The starting design is an 86-residue minibinder that lays its first helix across a loop-rich face of NrdI, the class Ib ribonucleoside-diphosphate reductase assembly flavoprotein from Bacilli.

The target: MIAFASRTGNVRYIISKLGLPNIEISQGLVVNQPFLLFTYTDGLGQTPNIVEQFLLHNSQLCKGVIASGNSNFGQAVFCKPANTISEKYNIPIVRKIELRGFQSDYDAIIEFYNKVIGLVGV

The starting binder: NKKQKNEDVLQQAIGLMDFFDEYGEKYAKLLFDFGYNQFLKLVKRGYLSPEVLKDFKKYAKENISKNVVESAKKVVRLILKKYLGV

The two are predicted to dock like this:
Amino acid sequence: MIAFASRTGNVRYIISKLGLPNIEISQGLVVNQPFLLFTYTDGLGQTPNIVEQFLLHNSQLCKGVIASGNSNFGQAVFCKPANTISEKYNIPIVRKIELRGFQSDYDAIIEFYNKVIGLVGV
Amino acid sequence: NKKQKNEDVLQQAIGLMDFFDEYGEKYAKLLFDFGYNQFLKLVKRGYLSPEVLKDFKKYAKENISKNVVESAKKVVRLILKKYLGV
Repeated sequence: MIAFASRTGNVRYIISKLGLPNIEISQGLVVNQPFLLFTYTDGLGQTPNIVEQFLLHNSQLCKGVIASGNSNFGQAVFCKPANTISEKYNIPIVRKIELRGFQSDYDAIIEFYNKVIGLVGV
Repeated sequence: NKKQKNEDVLQQAIGLMDFFDEYGEKYAKLLFDFGYNQFLKLVKRGYLSPEVLKDFKKYAKENISKNVVESAKKVVRLILKKYLGV
């Protein structure tokens, strides 16, 4: 399963393109199965508050982090939430995505998902 | 293939316009630079010909308006129409 946070349409587009089981993060959400986190980049590389709060209660089953961002603010802040989360919770960075991504990004996410999460009902 | 490359270009342009809507007031002076740089990345990745950068500058000059966000989005849409036919 992919647990995601989106502020614009960019993450929602990517989620729809992946076609994998997913849930949007809301206040108080609890996930009781292995998942990948998909976050957006806030401001100048900040992790969104809703994502920080979610991970306080759900980090144990998080198996990887995906982030969408915009490199126009510089590489030091591009998808920085992925680095911050990976370092804090000792989880792998699956992919850093420019805006809505490219087909190679979707392929890489699906490959990681199948290897680490596995296909439910396949 | 060409259809997949065109879809990738279209989605990058839509994502760029969403970024303009979100950050356009805060970064109004930089929006055309941000747009130009995004198309430059597509050119460097082989998705679009370098001629797109000349067209970007031309459309930006021709479509100056008080509403910088809508002007920047219009330039992106003009490029999509010329290069992708959408």

The binder's D8, Q12, L42, R45 and Y47 gather around the target's F102, while its F19, Y27 and F34 meet the target's F73. Salt bridges join binder D18, E22 and K41 to target R100, R7 and E98, respectively. All structures and binding outcomes here are computed, not measured.

## G15F

Is G15F a predicted improvement or a regression over the start? A large regression. Binder G15 lies on the first helix, just grazing target N10, L99 and R100. With phenylalanine there, the binder cannot be placed reliably, which suggests there is no room for a ring.

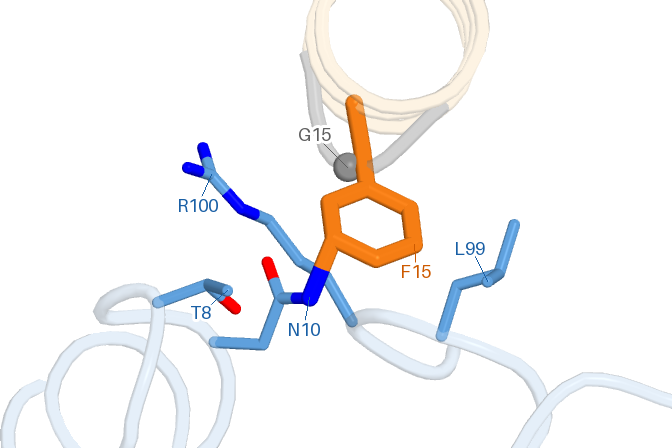
G15F near target T8, N10, L99 and R100, with the old residue gray, the new one orange and the target's residues blue. In every panel, a dashed line is a polar contact in that particular model; only those that persist from model to model count as bonds in the text.

## D8E

Which way does D8E move predicted binding? Upward. Glutamate keeps aspartate's contact with target F102 and adds a hydrogen bond to the backbone of target Q103. Its extra carbon probably brings the carboxylate within reach. D8E is carried forward in the best design so far.

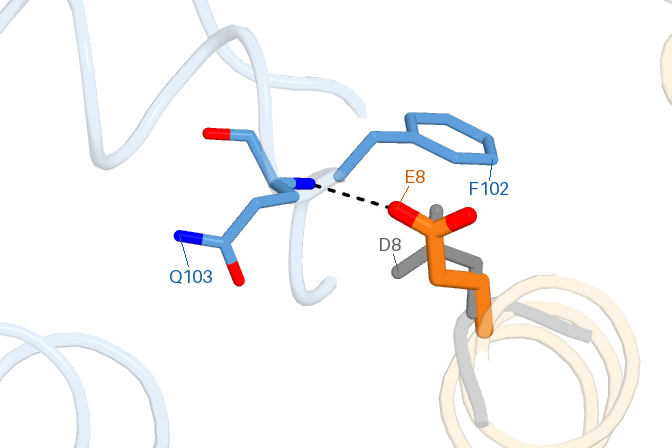
D8E beside target F102 and Q103.

## Q12I

What does Q12I do to modelled binding strength? It decreases sharply. Binder Q12 hydrogen-bonds to the target backbone at E98 and G101. Isoleucine rests against target G101 and F102, but its hydrocarbon side chain cannot make those bonds, a likely reason for the drop.

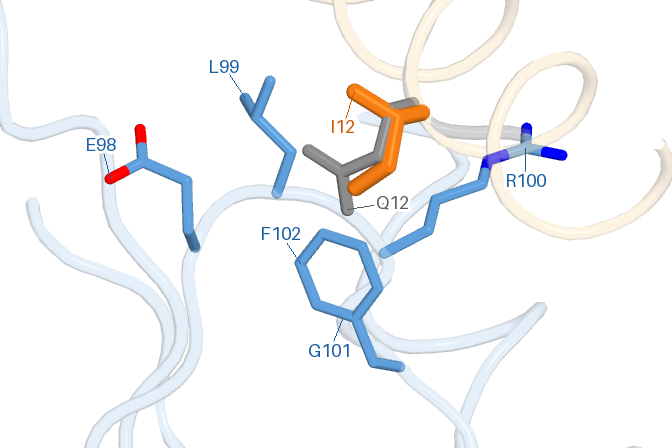
Q12I beside target E98 through F102.

## Q11M+Q12Y

Would the design be expected to bind better or worse with Q11M+Q12Y? Far worse. Binder Q11 touches target Y13 and hydrogen-bonds to target R100, next to Q12's bonds to the target backbone. Replacing both amides leaves no dependable model of the complex. Lost bonds or tyrosine's bulk could be responsible, but the edits cannot be separated.

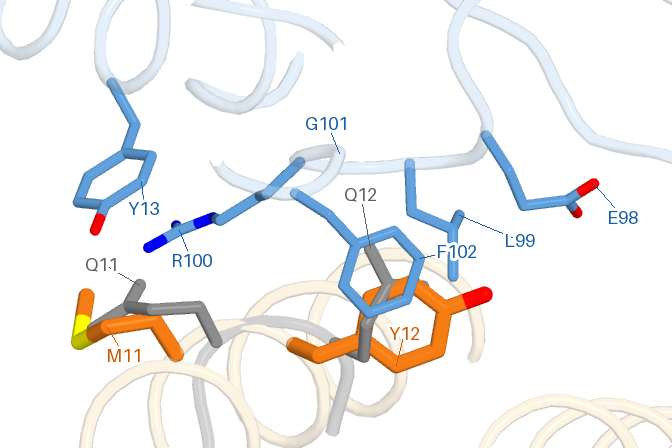
Q11M+Q12Y with target Y13 and E98 through F102.

## E8Q

What is the predicted effect of E8Q? Negative. Glutamine still touches target F102, but bonds to the target backbone at G101 instead of Q103. Binder Q12 and Q38 gain contacts without making up the difference. Since the size hardly changes, glutamate's charge or its particular bond seems to matter.

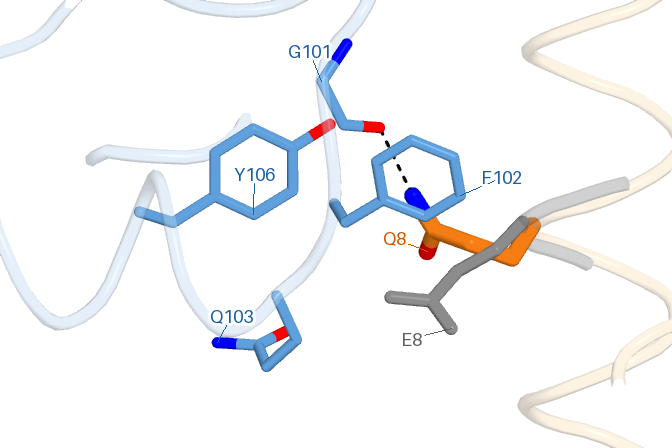
E8Q among target G101, F102, Q103 and Y106.

## F34T+R45V

Does F34T+R45V improve on the best design so far, or regress? Predicted binding regresses. Binder F34 lies against target N72 and F73, and its backbone hydrogen-bonds to N72. Threonine merely touches N72, while valine loses binder R45's contact with target F102. New hydrogen bonds appear elsewhere, but less cover for either target ring may outweigh them.

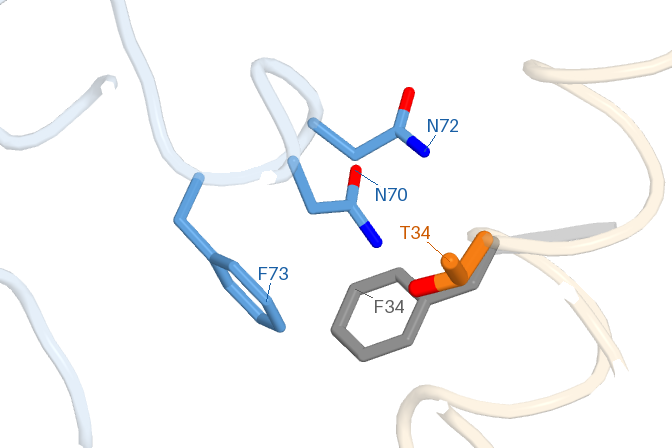
F34T near target N70, N72 and F73.

## E8F

In which direction does E8F take modelled binding? Downward. The ring meets target F102, Q103 and Y106, but gives up the bond to Q103's backbone, and the wider contact apparently does not compensate. Binder E22 also ends up near the like-charged target D42, which may add a penalty.

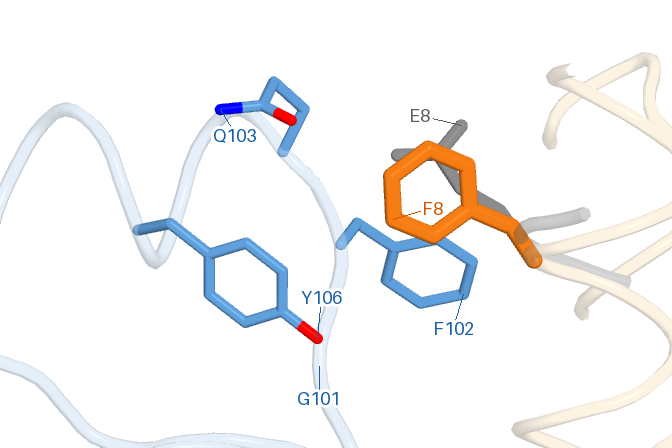
E8F among target G101, F102, Q103 and Y106.

## E8L+E22L

How does E8L+E22L affect predicted binding strength? It decreases. Binder L8 only brushes the target and loses the bond to target Q103. Binder L22 stays against target R7 and T8, without glutamate's salt bridge to R7. Either loss could contribute, and this candidate cannot tell them apart.

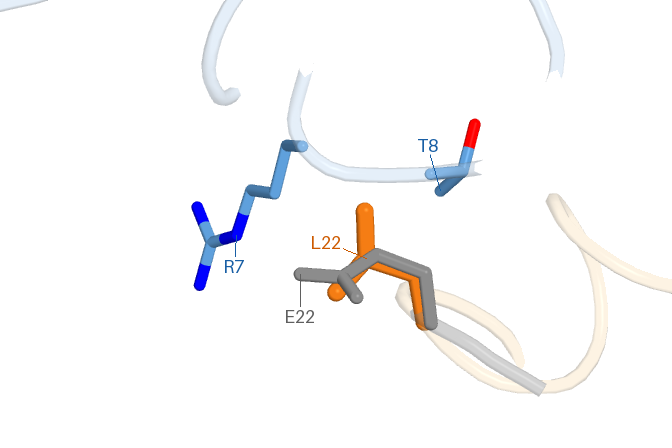
E22L beside target R7 and T8.

## E22Q

Would E22Q make the design better or worse at binding? Better, by prediction. Glutamine stays against target R7 and T8 and gives up the salt bridge, so that bridge looks dispensable. Meanwhile, binder G15's backbone bonds to target N10 and binder Y23 meets target F73, perhaps because the helix settles more favorably. E22Q joins D8E in the best design so far.

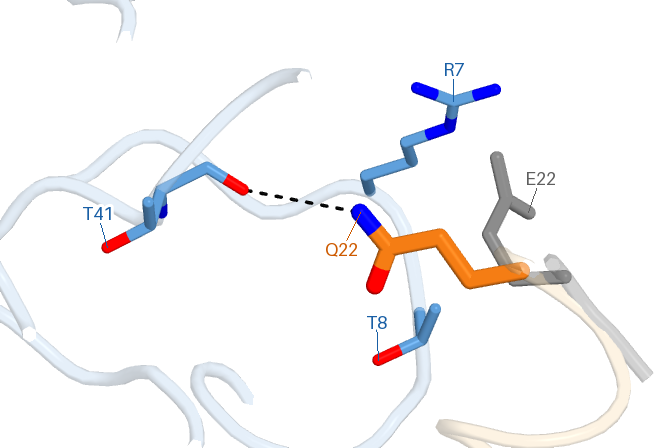
E22Q with target R7, T8 and T41.

## G15Q+Y47M

What is the computed effect of G15Q+Y47M on binding? Strongly negative. Beforehand, binder G15 bonds to target N10, and Y47, in a binder loop, touches target F102. Afterward, no trustworthy bound arrangement emerges. Crowding at position 15 would fit the G15F result, though Y47M may contribute.

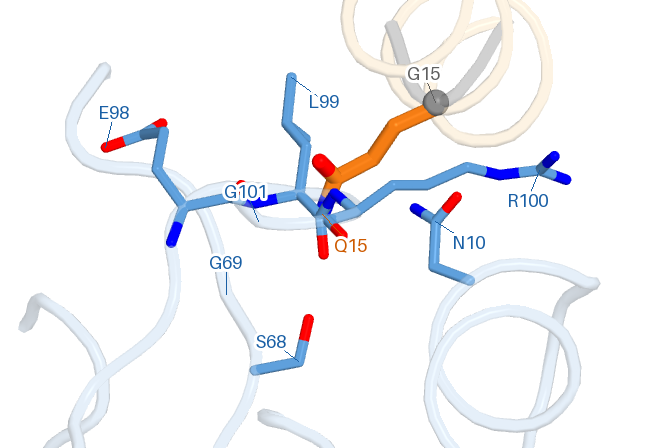
G15Q laid onto the earlier design's pose, near target N10, S68, G69 and E98 through G101.

## F34P

Is F34P a step forward or back for predicted binding? A long step back. Proline keeps phenylalanine's contacts with target N72 and F73, so these do not explain it. Elsewhere, binder Y23 leaves target F73, and binder Q38 trades its hydrogen bond to target E98 for one to N72. Proline lacks the backbone NH a helix relies on, so distortion is a plausible cause.

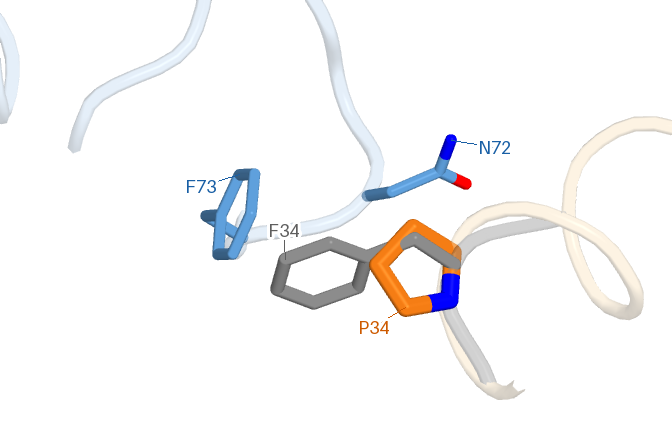
F34P beside target N72 and F73.

## E8M

Does E8M send computed binding up or down? Down. Methionine preserves the contact with target F102 but loses the bond to target Q103. Binder Y27 gains a contact with target L44, seemingly too little to compensate. A long, flexible side chain alone does not appear to replace glutamate.

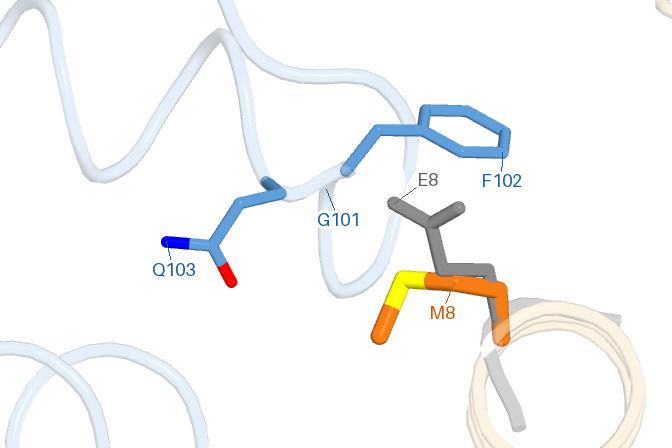
E8M with target G101, F102 and Q103.

## Y27M

What impact does Y27M have on expected binding strength? It falls steeply. Both tyrosine and methionine touch target F73, so the contacts offer no clear explanation. A rigid aromatic ring may suit that phenylalanine better than a flexible chain does.

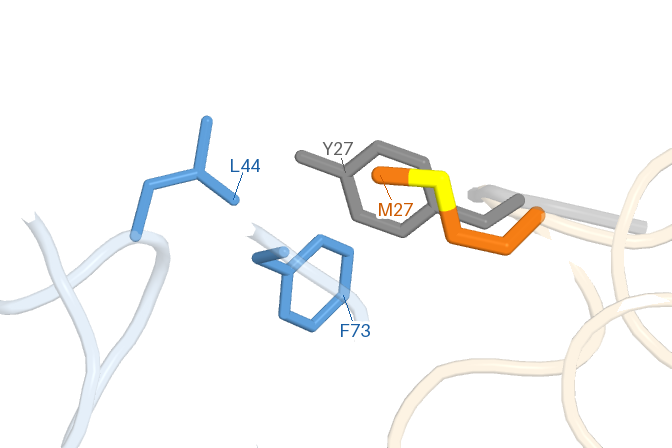
Y27M near target L44 and F73.

## Q12R+K41M

Would Q12R+K41M leave modelled binding better or worse? Much worse. Arginine touches target E98 and F102 but lacks Q12's bonds to the target backbone. Methionine rests against target E98, giving up K41's salt bridge to it and hydrogen bond to target S71. Binder E8 also loses its bond to target Q103, suggesting that the pair disrupts a wider polar network.

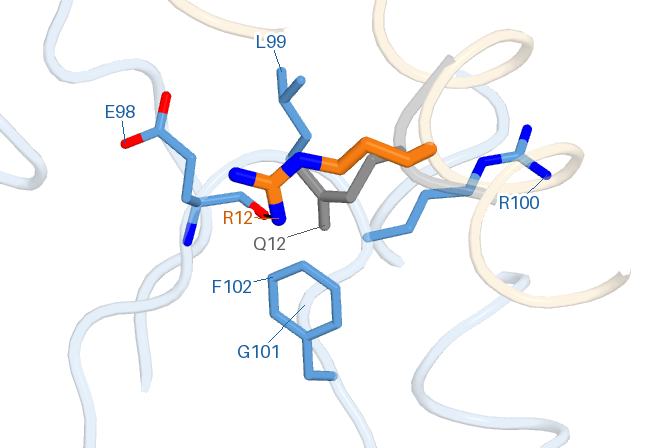
Q12R beside target E98 through F102.

## D18A+F19M

How does D18A+F19M affect predicted binding? Positively. Alanine gives up D18's salt bridge to target R100 and only skims target T8 and N10. Methionine keeps F19's contact with target N70 while exchanging target F73 for L99. Binder Q12 also gains a bond to target R100's backbone. The pair may fit this loop more closely, though neither edit can take the credit alone. Both are carried forward.

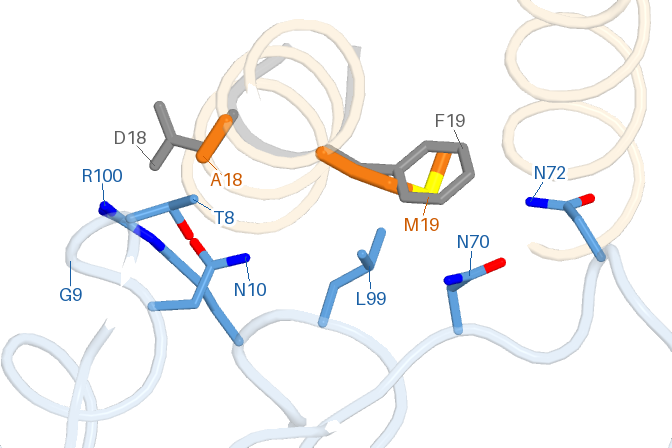
D18A+F19M among target T8, N10, N70, L99 and R100.

## A13S

Is A13S an improvement or a regression? Neither: it is predicted to bind on par with the best design so far. Neither alanine nor serine makes lasting contact with the target from this helix position, which probably explains the tie. The edit is not kept.

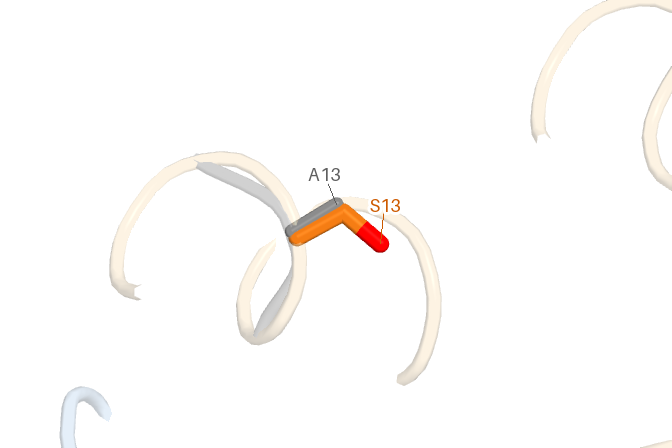
A13S, with no target residue close enough to draw.

## M19Q+F34L

Which way does predicted binding go with M19Q+F34L? Downward. Glutamine keeps the contacts with target N70 and L99 and adds a hydrogen bond to N70, while leucine still meets target N72 and F73. The cost may lie elsewhere: although binder Q38 and K41 gain bonds to target N72, binder Q12 and Y23 lose theirs to the target backbone at R100 and G43, respectively. Either edit could be responsible.

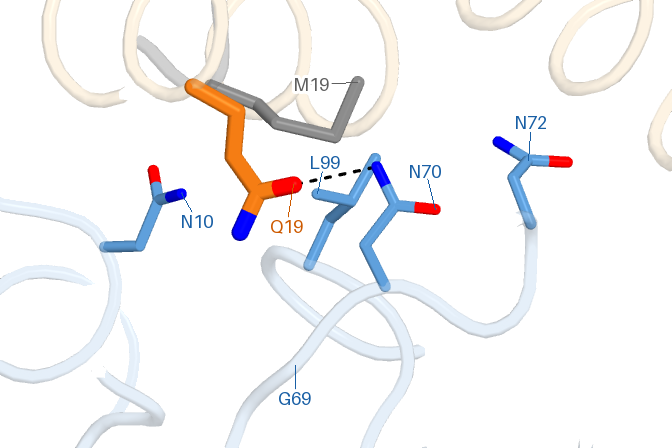
M19Q near target N10, G69, N70, N72 and L99.

## L10K

What happens to computed binding strength with L10K? It is essentially unaffected. Binder position 10 is on the contacting helix, yet neither leucine nor lysine steadily engages the target, so the new charge probably has little to act on. Leucine stays.

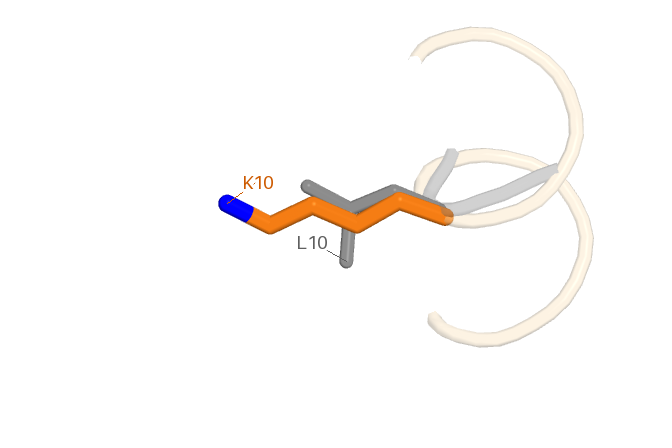
L10K, with no target residue near enough to show.

## What the target wants

The best design overall is D8E+D18A+F19M+E22Q, predicted to bind far better than the start and with a confidently modelled interface.

Its sequence: NKKQKNEEVLQQAIGLMAMFDQYGEKYAKLLFDFGYNQFLKLVKRGYLSPEVLKDFKKYAKENISKNVVESAKKVVRLILKKYLGV

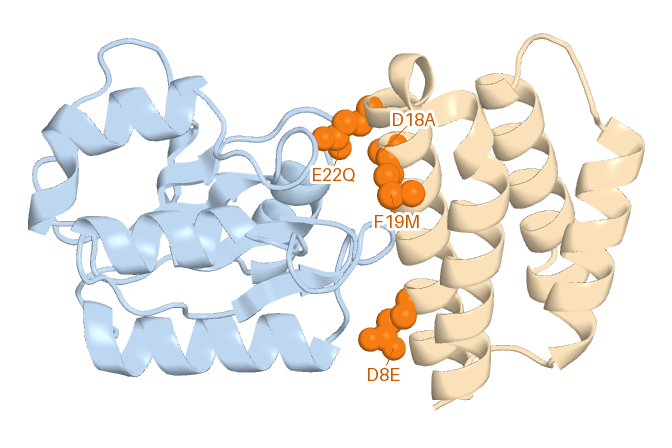
The final complex, with the target pale blue, the binder pale orange and the side chains changed by D8E+D18A+F19M+E22Q as orange spheres.

The predictions favor a helix whose polar side chains reach the target's backbone from E98 to Q103. That means glutamine at binder position 12 and glutamate at 8, where shorter, neutral and hydrophobic alternatives all fare worse. They also favor glycine at binder position 15, where the helix passes close to target N10.

Around target F73, the favored binder keeps aromatic Y27 and F34, joined by Y23. Its L42, R45 and Y47 surround target F102, and its Q11, Q38 and K41 supply polar contacts to target R100 and E98, though none of these six is tested alone. Salt bridges are not always needed: the predictions prefer neutral glutamine at binder position 22, and small alanine at 18 paired with flexible methionine at 19.

On the binder, the predictions argue against bulk at 15, proline at 34, methionine in place of the ring at 27, and giving up the hydrogen bonds that positions 8 and 12 make to the target's backbone.